The target is UPF0223 protein lp_2149 from Lactiplantibacillus plantarum.

Target sequence: MKMPKHNDNYQYPLDETWTTAEIIKVTTFYQAIEAANEGTIATADLLAAYRDFKTVVPAKSEEKRLARDYEAASGYRIYQTMRAAQETNKQRFQYRD

Starting minibinder sequence: GLDIFPKLLNLLKRVADPKYRAIYQKLIREFRDKFIKAETKKEARAIKTALVAFLRRIIQNGGLNPADQEEMNDLIEEAKAVFEEKIALLPDD

Co-folded model of the target and the binder:
């Protein structure tokens, strides 16, 4: 099992055809996932970051590819994190495997 | 700090493929504009994270020779420091 890391040096999966605004939305989402896995985040903030991410990556096949690449780099599981976040009633959210 | 952006643009002139050179330089100019316009710590941190991730992606894509990759790594650390100086002066959201 790969433990989450507390540094920002691992490579985020990006697409160079994105605009700067799109890159910011996607990296903001990755940071929201990290916050949920390493500490806590407002549930609404994580859900909003995911909505913004989906405007950049609407196709499920591309979302799954990015999620696999992100998990390989970070150790964090986007699908499982988001599923738990969508099911909670709590205002603050954390995800633990 | 605003001189980090001319340094990045100058390094990116050495990307051999003119298509990627143009794409990368356009994105760097857009990052500069967002850095100038950032009004909160949260905005500046988001821009910093995106810029650093993008620059690391350029290294990963192999468009730079080893000496230029080393220069890019140095510029990434300089960019982080420049953003932290601006973040310190900006208000919270």

All structures here are computed, so every effect on binding is a prediction rather than a measurement.

## Design 1: K34S

K34S shortens Lys34, on the binder's second helix, which lies against the target's Thr20, Ala21 and Ile24. Set against the starting sequence, our first baseline, the variant is predicted to bind equally well. Ser34 only grazes Thr20, while binder Ala50 picks up target Thr27. The long lysine seems dispensable, but the edit is not kept.

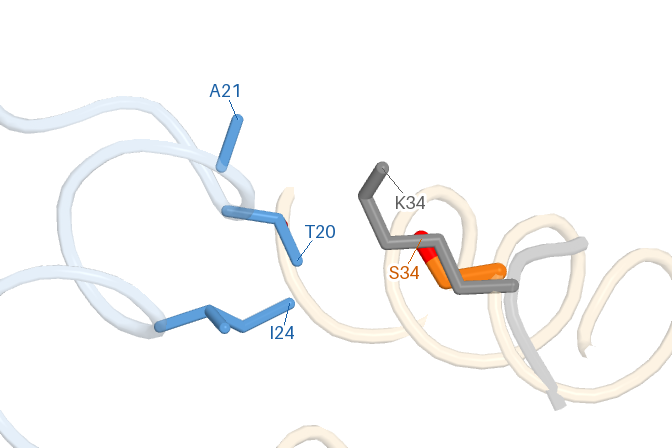
K34S beside target Thr20, Ala21 and Ile24, with the old side chain gray, the new one orange and target residues blue. Each close-up shows one of several predicted models, with close polar atoms joined by dashes; the text goes by what most predictions agree on, which may be fewer bonds.

## Design 2: R57H

R57H replaces Arg57 on the binder's third helix. The arginine rests on target Leu14, hydrogen-bonds to its backbone and forms a salt bridge with target Glu16. Predicted affinity after the edit stands above that of the baseline. His57 still rests on Leu14 and hydrogen-bonds to Glu16. A compact ring may suit this loop at less cost in flexibility, though the contacts alone do not explain the gain. R57H is carried forward.

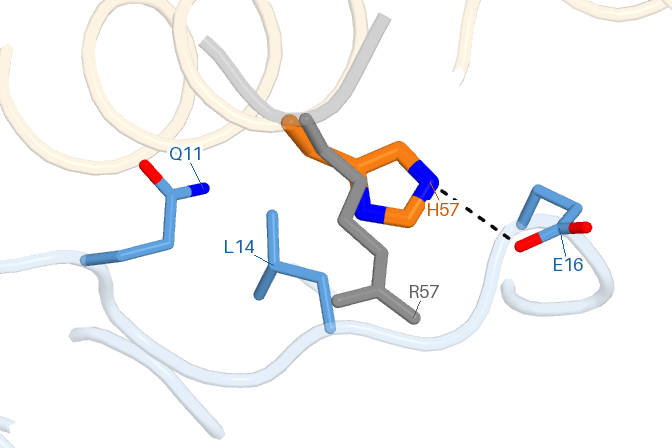
R57H with target Gln11, Leu14 and Glu16.

## Design 3: I47V and T49I

Both edits fall on the binder's third helix, where Ile47 brushes target Ile24, and Thr49 both touches and hydrogen-bonds to target Gln31. If I47V and T49I are made, binding is likely to be slightly better. Val47 remains marginal, and Ile49 leans on Gln31 without the hydrogen bond. That bond therefore looks optional, although neither edit can be credited alone. Both join the baseline.

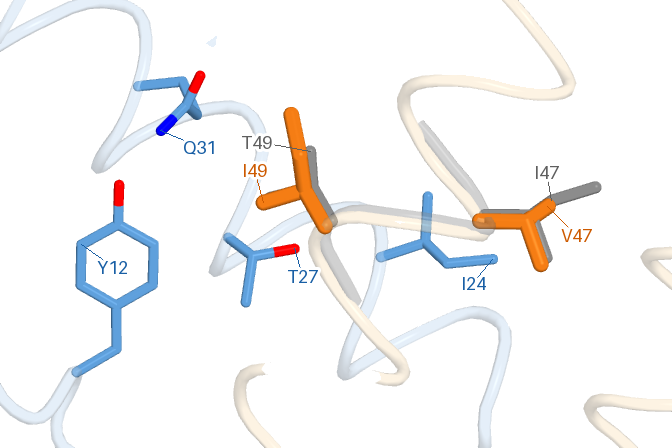
T49I and I47V with target Tyr12, Ile24, Thr27 and Gln31.

## Design 4: R56A

R56A trims binder Arg56, which reaches from the third helix to hydrogen-bond with the backbone of target Asp8. The predicted effect on binding is neutral. Ala56 meets target Tyr10, binder Gln60 and Asn73 form hydrogen bonds to that same residue, and binder Val52 touches target Asn9. These new contacts with the loop may offset the lost bond. The baseline keeps Arg56.

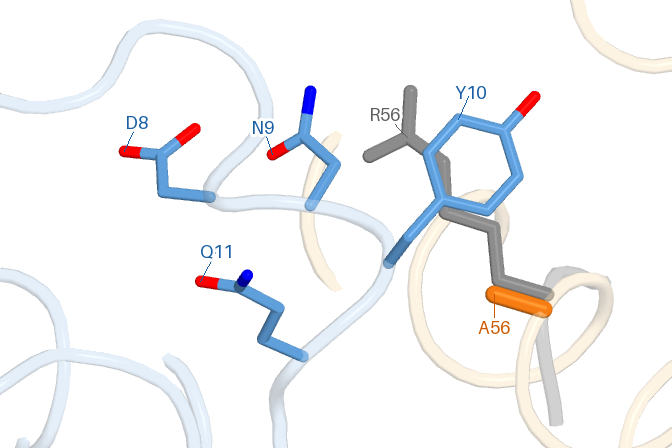
R56A with target Asp8, Asn9, Tyr10 and Gln11.

## Design 5: H57S

H57S removes the binder ring that touches target Leu14 and hydrogen-bonds to target Glu16. Compared with the baseline, this variant is modelled as an equivalent binder. Ser57 hardly reaches target Gln11 and Leu14, and binder Leu27 and Glu30 lose their packing against target Thr20. However, binder Tyr20 now hydrogen-bonds to Glu16, perhaps standing in for the histidine. His57 stays.

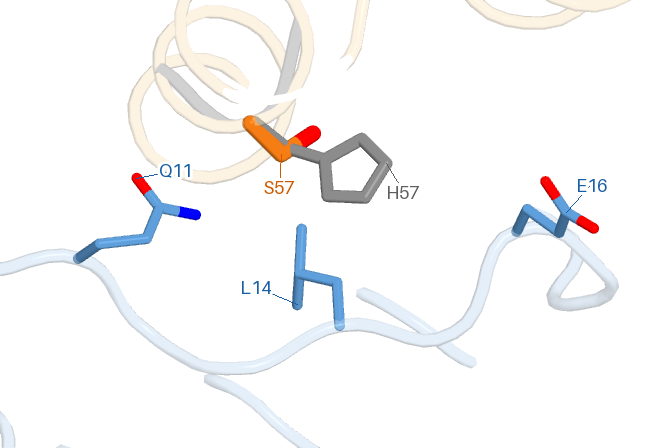
H57S with target Gln11, Leu14 and Glu16.

## Design 6: A53N, R56K and H57V

A53N, R56K and H57V alter one face of the binder's third helix. Ala53 sits against target Tyr12, Arg56 bonds to the backbone of target Asp8, and His57 engages target Leu14 and Glu16. Computed affinity after these edits falls far below the baseline's.

The binder adopts a different pose. Asn53 hydrogen-bonds to target Gln31, Lys56 has no lasting partner, and Val57 lies against target Tyr12, Thr27 and Gln31. Since positions 56 and 57 each tolerated an earlier edit, the larger, polar Asn53 is a reasonable suspect, but this design does not isolate it. All three edits are dropped.

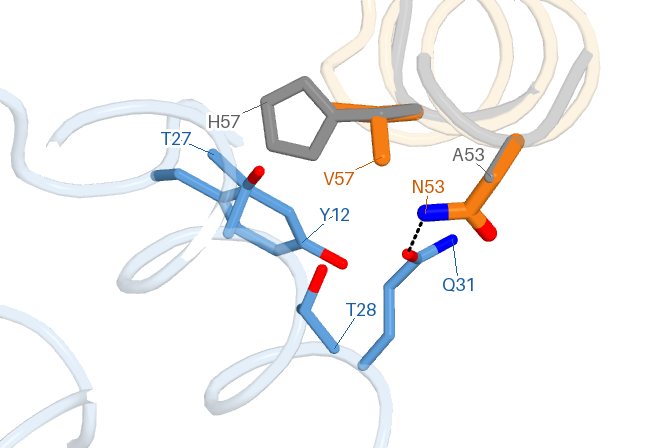
H57V and A53N with target Tyr12, Thr27, Thr28 and Gln31, the old binder superimposed on the new pose.

## Design 7: K80R

K80R changes Lys80, on the binder's fourth helix, which has no consistent contact with the target. With this edit, binding is likely to be comparable to the baseline's. Arg80 forms a salt bridge with target Asp8 and binder Tyr24 engages target Glu16, while binder Leu27 leaves target Thr19. Salt bridges near solvent often add little because water already satisfies both charges, which may be the case here. The edit is set aside.

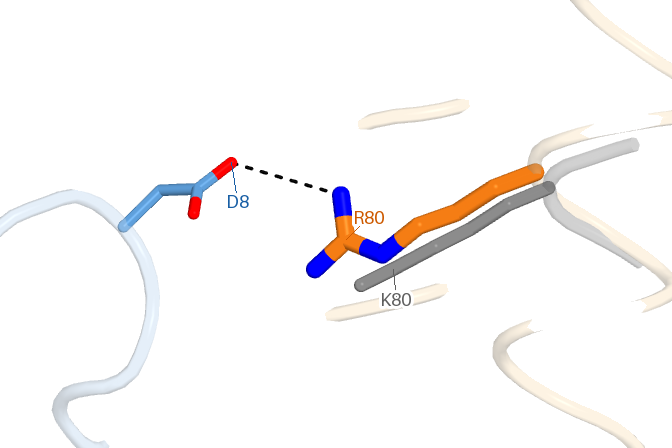
K80R with target Asp8.

## Design 8: K34Y and I49T

K34Y puts a ring where binder Lys34 meets target Thr20, Ala21 and Ile24, and I49T restores threonine where binder Ile49 meets target Gln31. The predicted effect is unfavorable for binding. Tyr34 covers the same residues as the lysine, and Thr49 regains its hydrogen bond. Elsewhere, binder Phe31 loses target Ile23 and binder His57 loses target Leu14. That lost nonpolar packing may explain the decline, which cannot be assigned to either edit. Neither is kept.

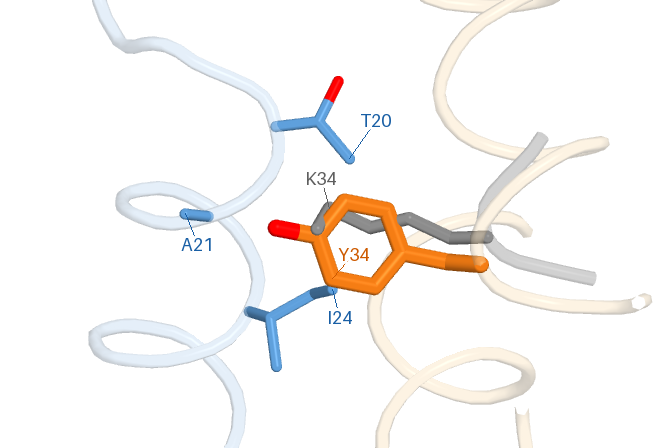
K34Y with target Thr20, Ala21 and Ile24.

## Design 9: A50Y

A50Y enlarges Ala50, on the binder's third helix, whose methyl group nestles against target Ile23 and Ile24. Set against the baseline, the variant is predicted to be a far weaker binder. The model cannot place it reliably, so no new contacts can be trusted. The two helices probably approach too closely here to admit a tyrosine. Ala50 stays.

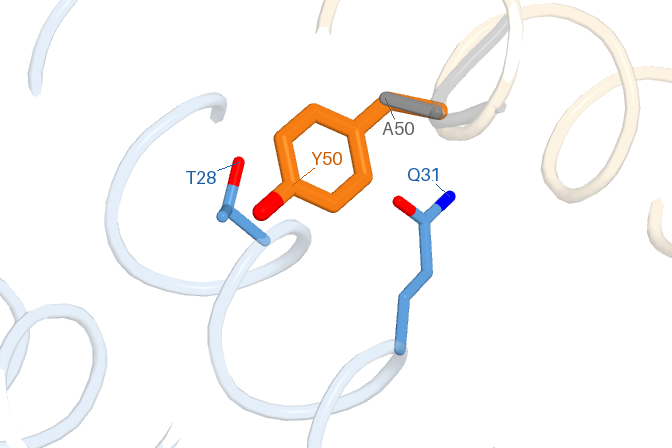
A50Y with target Thr28 and Gln31, the old binder superimposed on the new pose.

## Design 10: E30D, K42R and A46R

E30D shortens Glu30, on the binder's second helix, which touches and hydrogen-bonds to target Thr20. On its third helix, K42R changes a lysine with no stable target contact, and A46R extends an alanine that just skims target Ile24 and Thr28. Predicted affinity after these edits stands slightly above the baseline's.

Asp30 touches Thr20 without the hydrogen bond, Arg42 remains unengaged, and Arg46 lies against Thr28. The added reach at position 46 could help, but its share cannot be separated from the others. All three are carried forward.

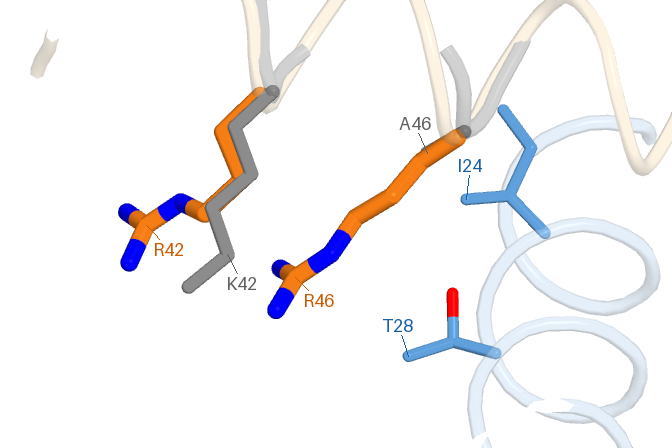
A46R and K42R with target Ile24 and Thr28.

## Design 11: V47I

V47I returns binder Val47, which only brushes target Ile24, to isoleucine. If it is made, binding is expected to be much like the baseline's. Ile47 is just as peripheral, and packing elsewhere shows both gains and losses. The position seems too far from the target for one extra carbon to matter. Val47 remains.

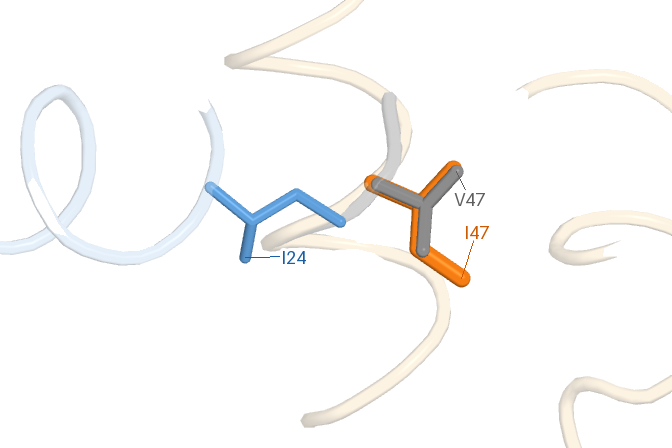
V47I with target Ile24.

## Design 12: L2A and K34Y

L2A trims Leu2, on the binder's first helix and without a regular target partner, while K34Y replaces Lys34, which in this baseline rests on target Ile24. The computed effect on binding is neutral. Ala2 stays out of the interface, and Tyr34 spreads over target Thr20, Ala21 and Ile24. Binder Phe31 again loses target Ile23, but now binder Leu27 takes up that contact and adds a backbone hydrogen bond to Thr20, possibly compensating. The baseline is unchanged.

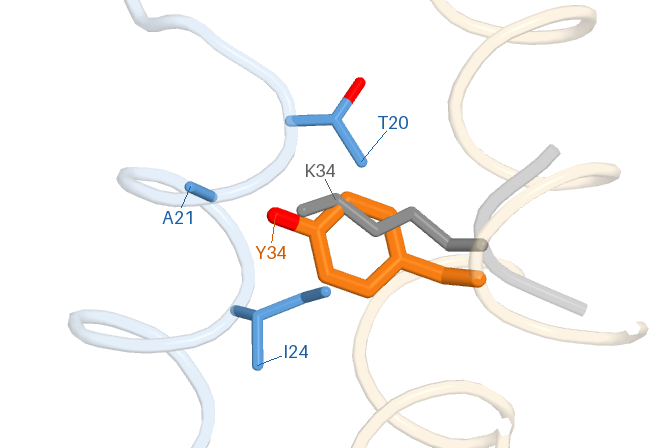
K34Y with target Thr20, Ala21 and Ile24.

## Design 13: K34A and I49T

K34A cuts back the binder lysine lying on target Ile24, and I49T replaces the isoleucine beside target Gln31. Next to the baseline, this variant is predicted to be an equivalent binder. Ala34 scarcely reaches target Thr20, Thr49 hydrogen-bonds to Gln31, and binder Leu27 gains target Ile23. Both edits of design 8 have now been tolerated in other company, suggesting that its decline depends on the pairing or the surrounding sequence. Neither K34A nor I49T is kept.

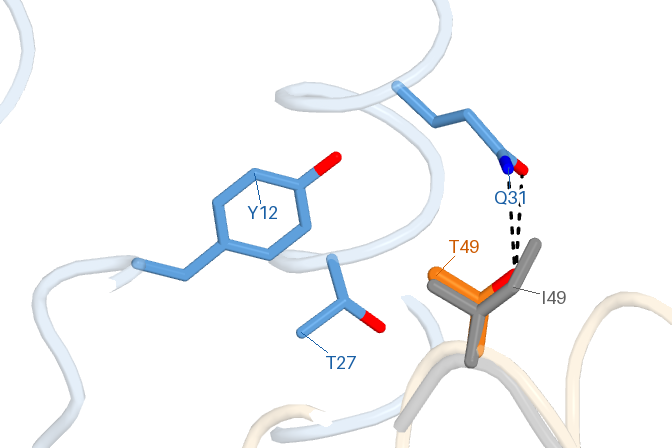
I49T with target Tyr12, Thr27 and Gln31.

## Design 14: Y20K and K34D

Y20K and K34D change the charges along the binder's second helix, where Tyr20 lies against target Glu16 and Lys34 against target Ile24. Modelled affinity after the pair stands above that of the baseline. Binder Lys20 forms a salt bridge with Glu16, and Asp34 hydrogen-bonds to target Thr20. Each edit trades simple packing for a matched polar interaction, so either or both could be responsible. Both enter the baseline.

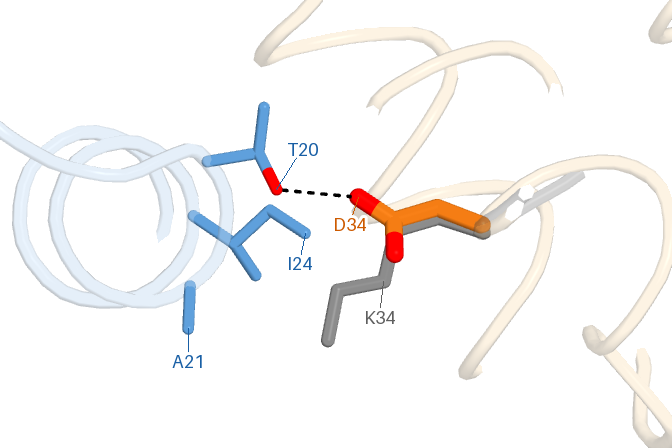
K34D with target Thr20, Ala21 and Ile24.

## Design 15: D34Q and A50V

D34Q replaces the binder aspartate bonded to target Thr20, and A50V adds bulk where binder Ala50 meets target Ile23 and Ile24. If both are made, binding is likely to be far poorer than the baseline's. Gln34 finds no steady partner, Val50 sits against target Ile24 and Thr27, and binder Phe31 and Arg46 lose target Ile23 and Thr28, respectively. Given the response to A50Y, crowding at position 50 is plausible, though the lost hydrogen bond may also count. Both edits are dropped.

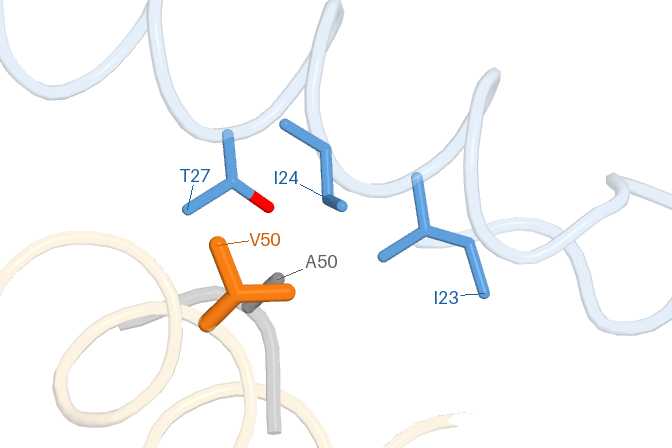
A50V with target Ile23, Ile24 and Thr27.

## The final design and the target's preferences

Design 14 is the best of the series and is predicted to bind far better than the start. It carries Y20K, E30D, K34D, K42R, A46R, I47V, T49I and R57H.

Final sequence: GLDIFPKLLNLLKRVADPKKRAIYQKLIRDFRDDFIKAETKREARRVKIALVAFLRHIIQNGGLNPADQEEMNDLIEEAKAVFEEKIALLPDD

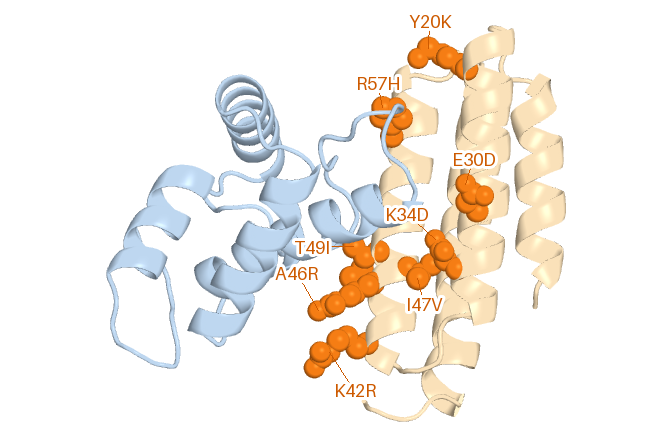
The final complex, with the target pale blue, the binder pale orange and side chains that differ from the start as orange spheres.

The predictions favor a close-fitting, nonpolar center built from the binder's second and third helices. Small Ala50 fits against target Ile23 and Ile24, and Ala53 against target Tyr12. Larger hydrophobic side chains, never edited here, surround them: Leu27 on target Thr19 and Thr20, Phe31 on target Thr20 and Ile23, and Phe54 on target Leu14.

Around that center, they favor matched polar groups. Binder Lys20, Tyr24 and His57 offer a positive charge and hydrogen bonds to target Glu16, while the short Asp30 and Asp34 meet target Thr20. Binder Arg46 and Ile49 supply packing against target Thr28 and Gln31. Most of the edits behind this arrangement came in groups, so their individual worth is uncertain. Binder positions 47, 56 and 80 appear forgiving, and an added polar contact does not always improve predicted binding.

Above all, the predictions favor avoiding bulk at binder position 50 and, less certainly, a larger polar side chain at position 53.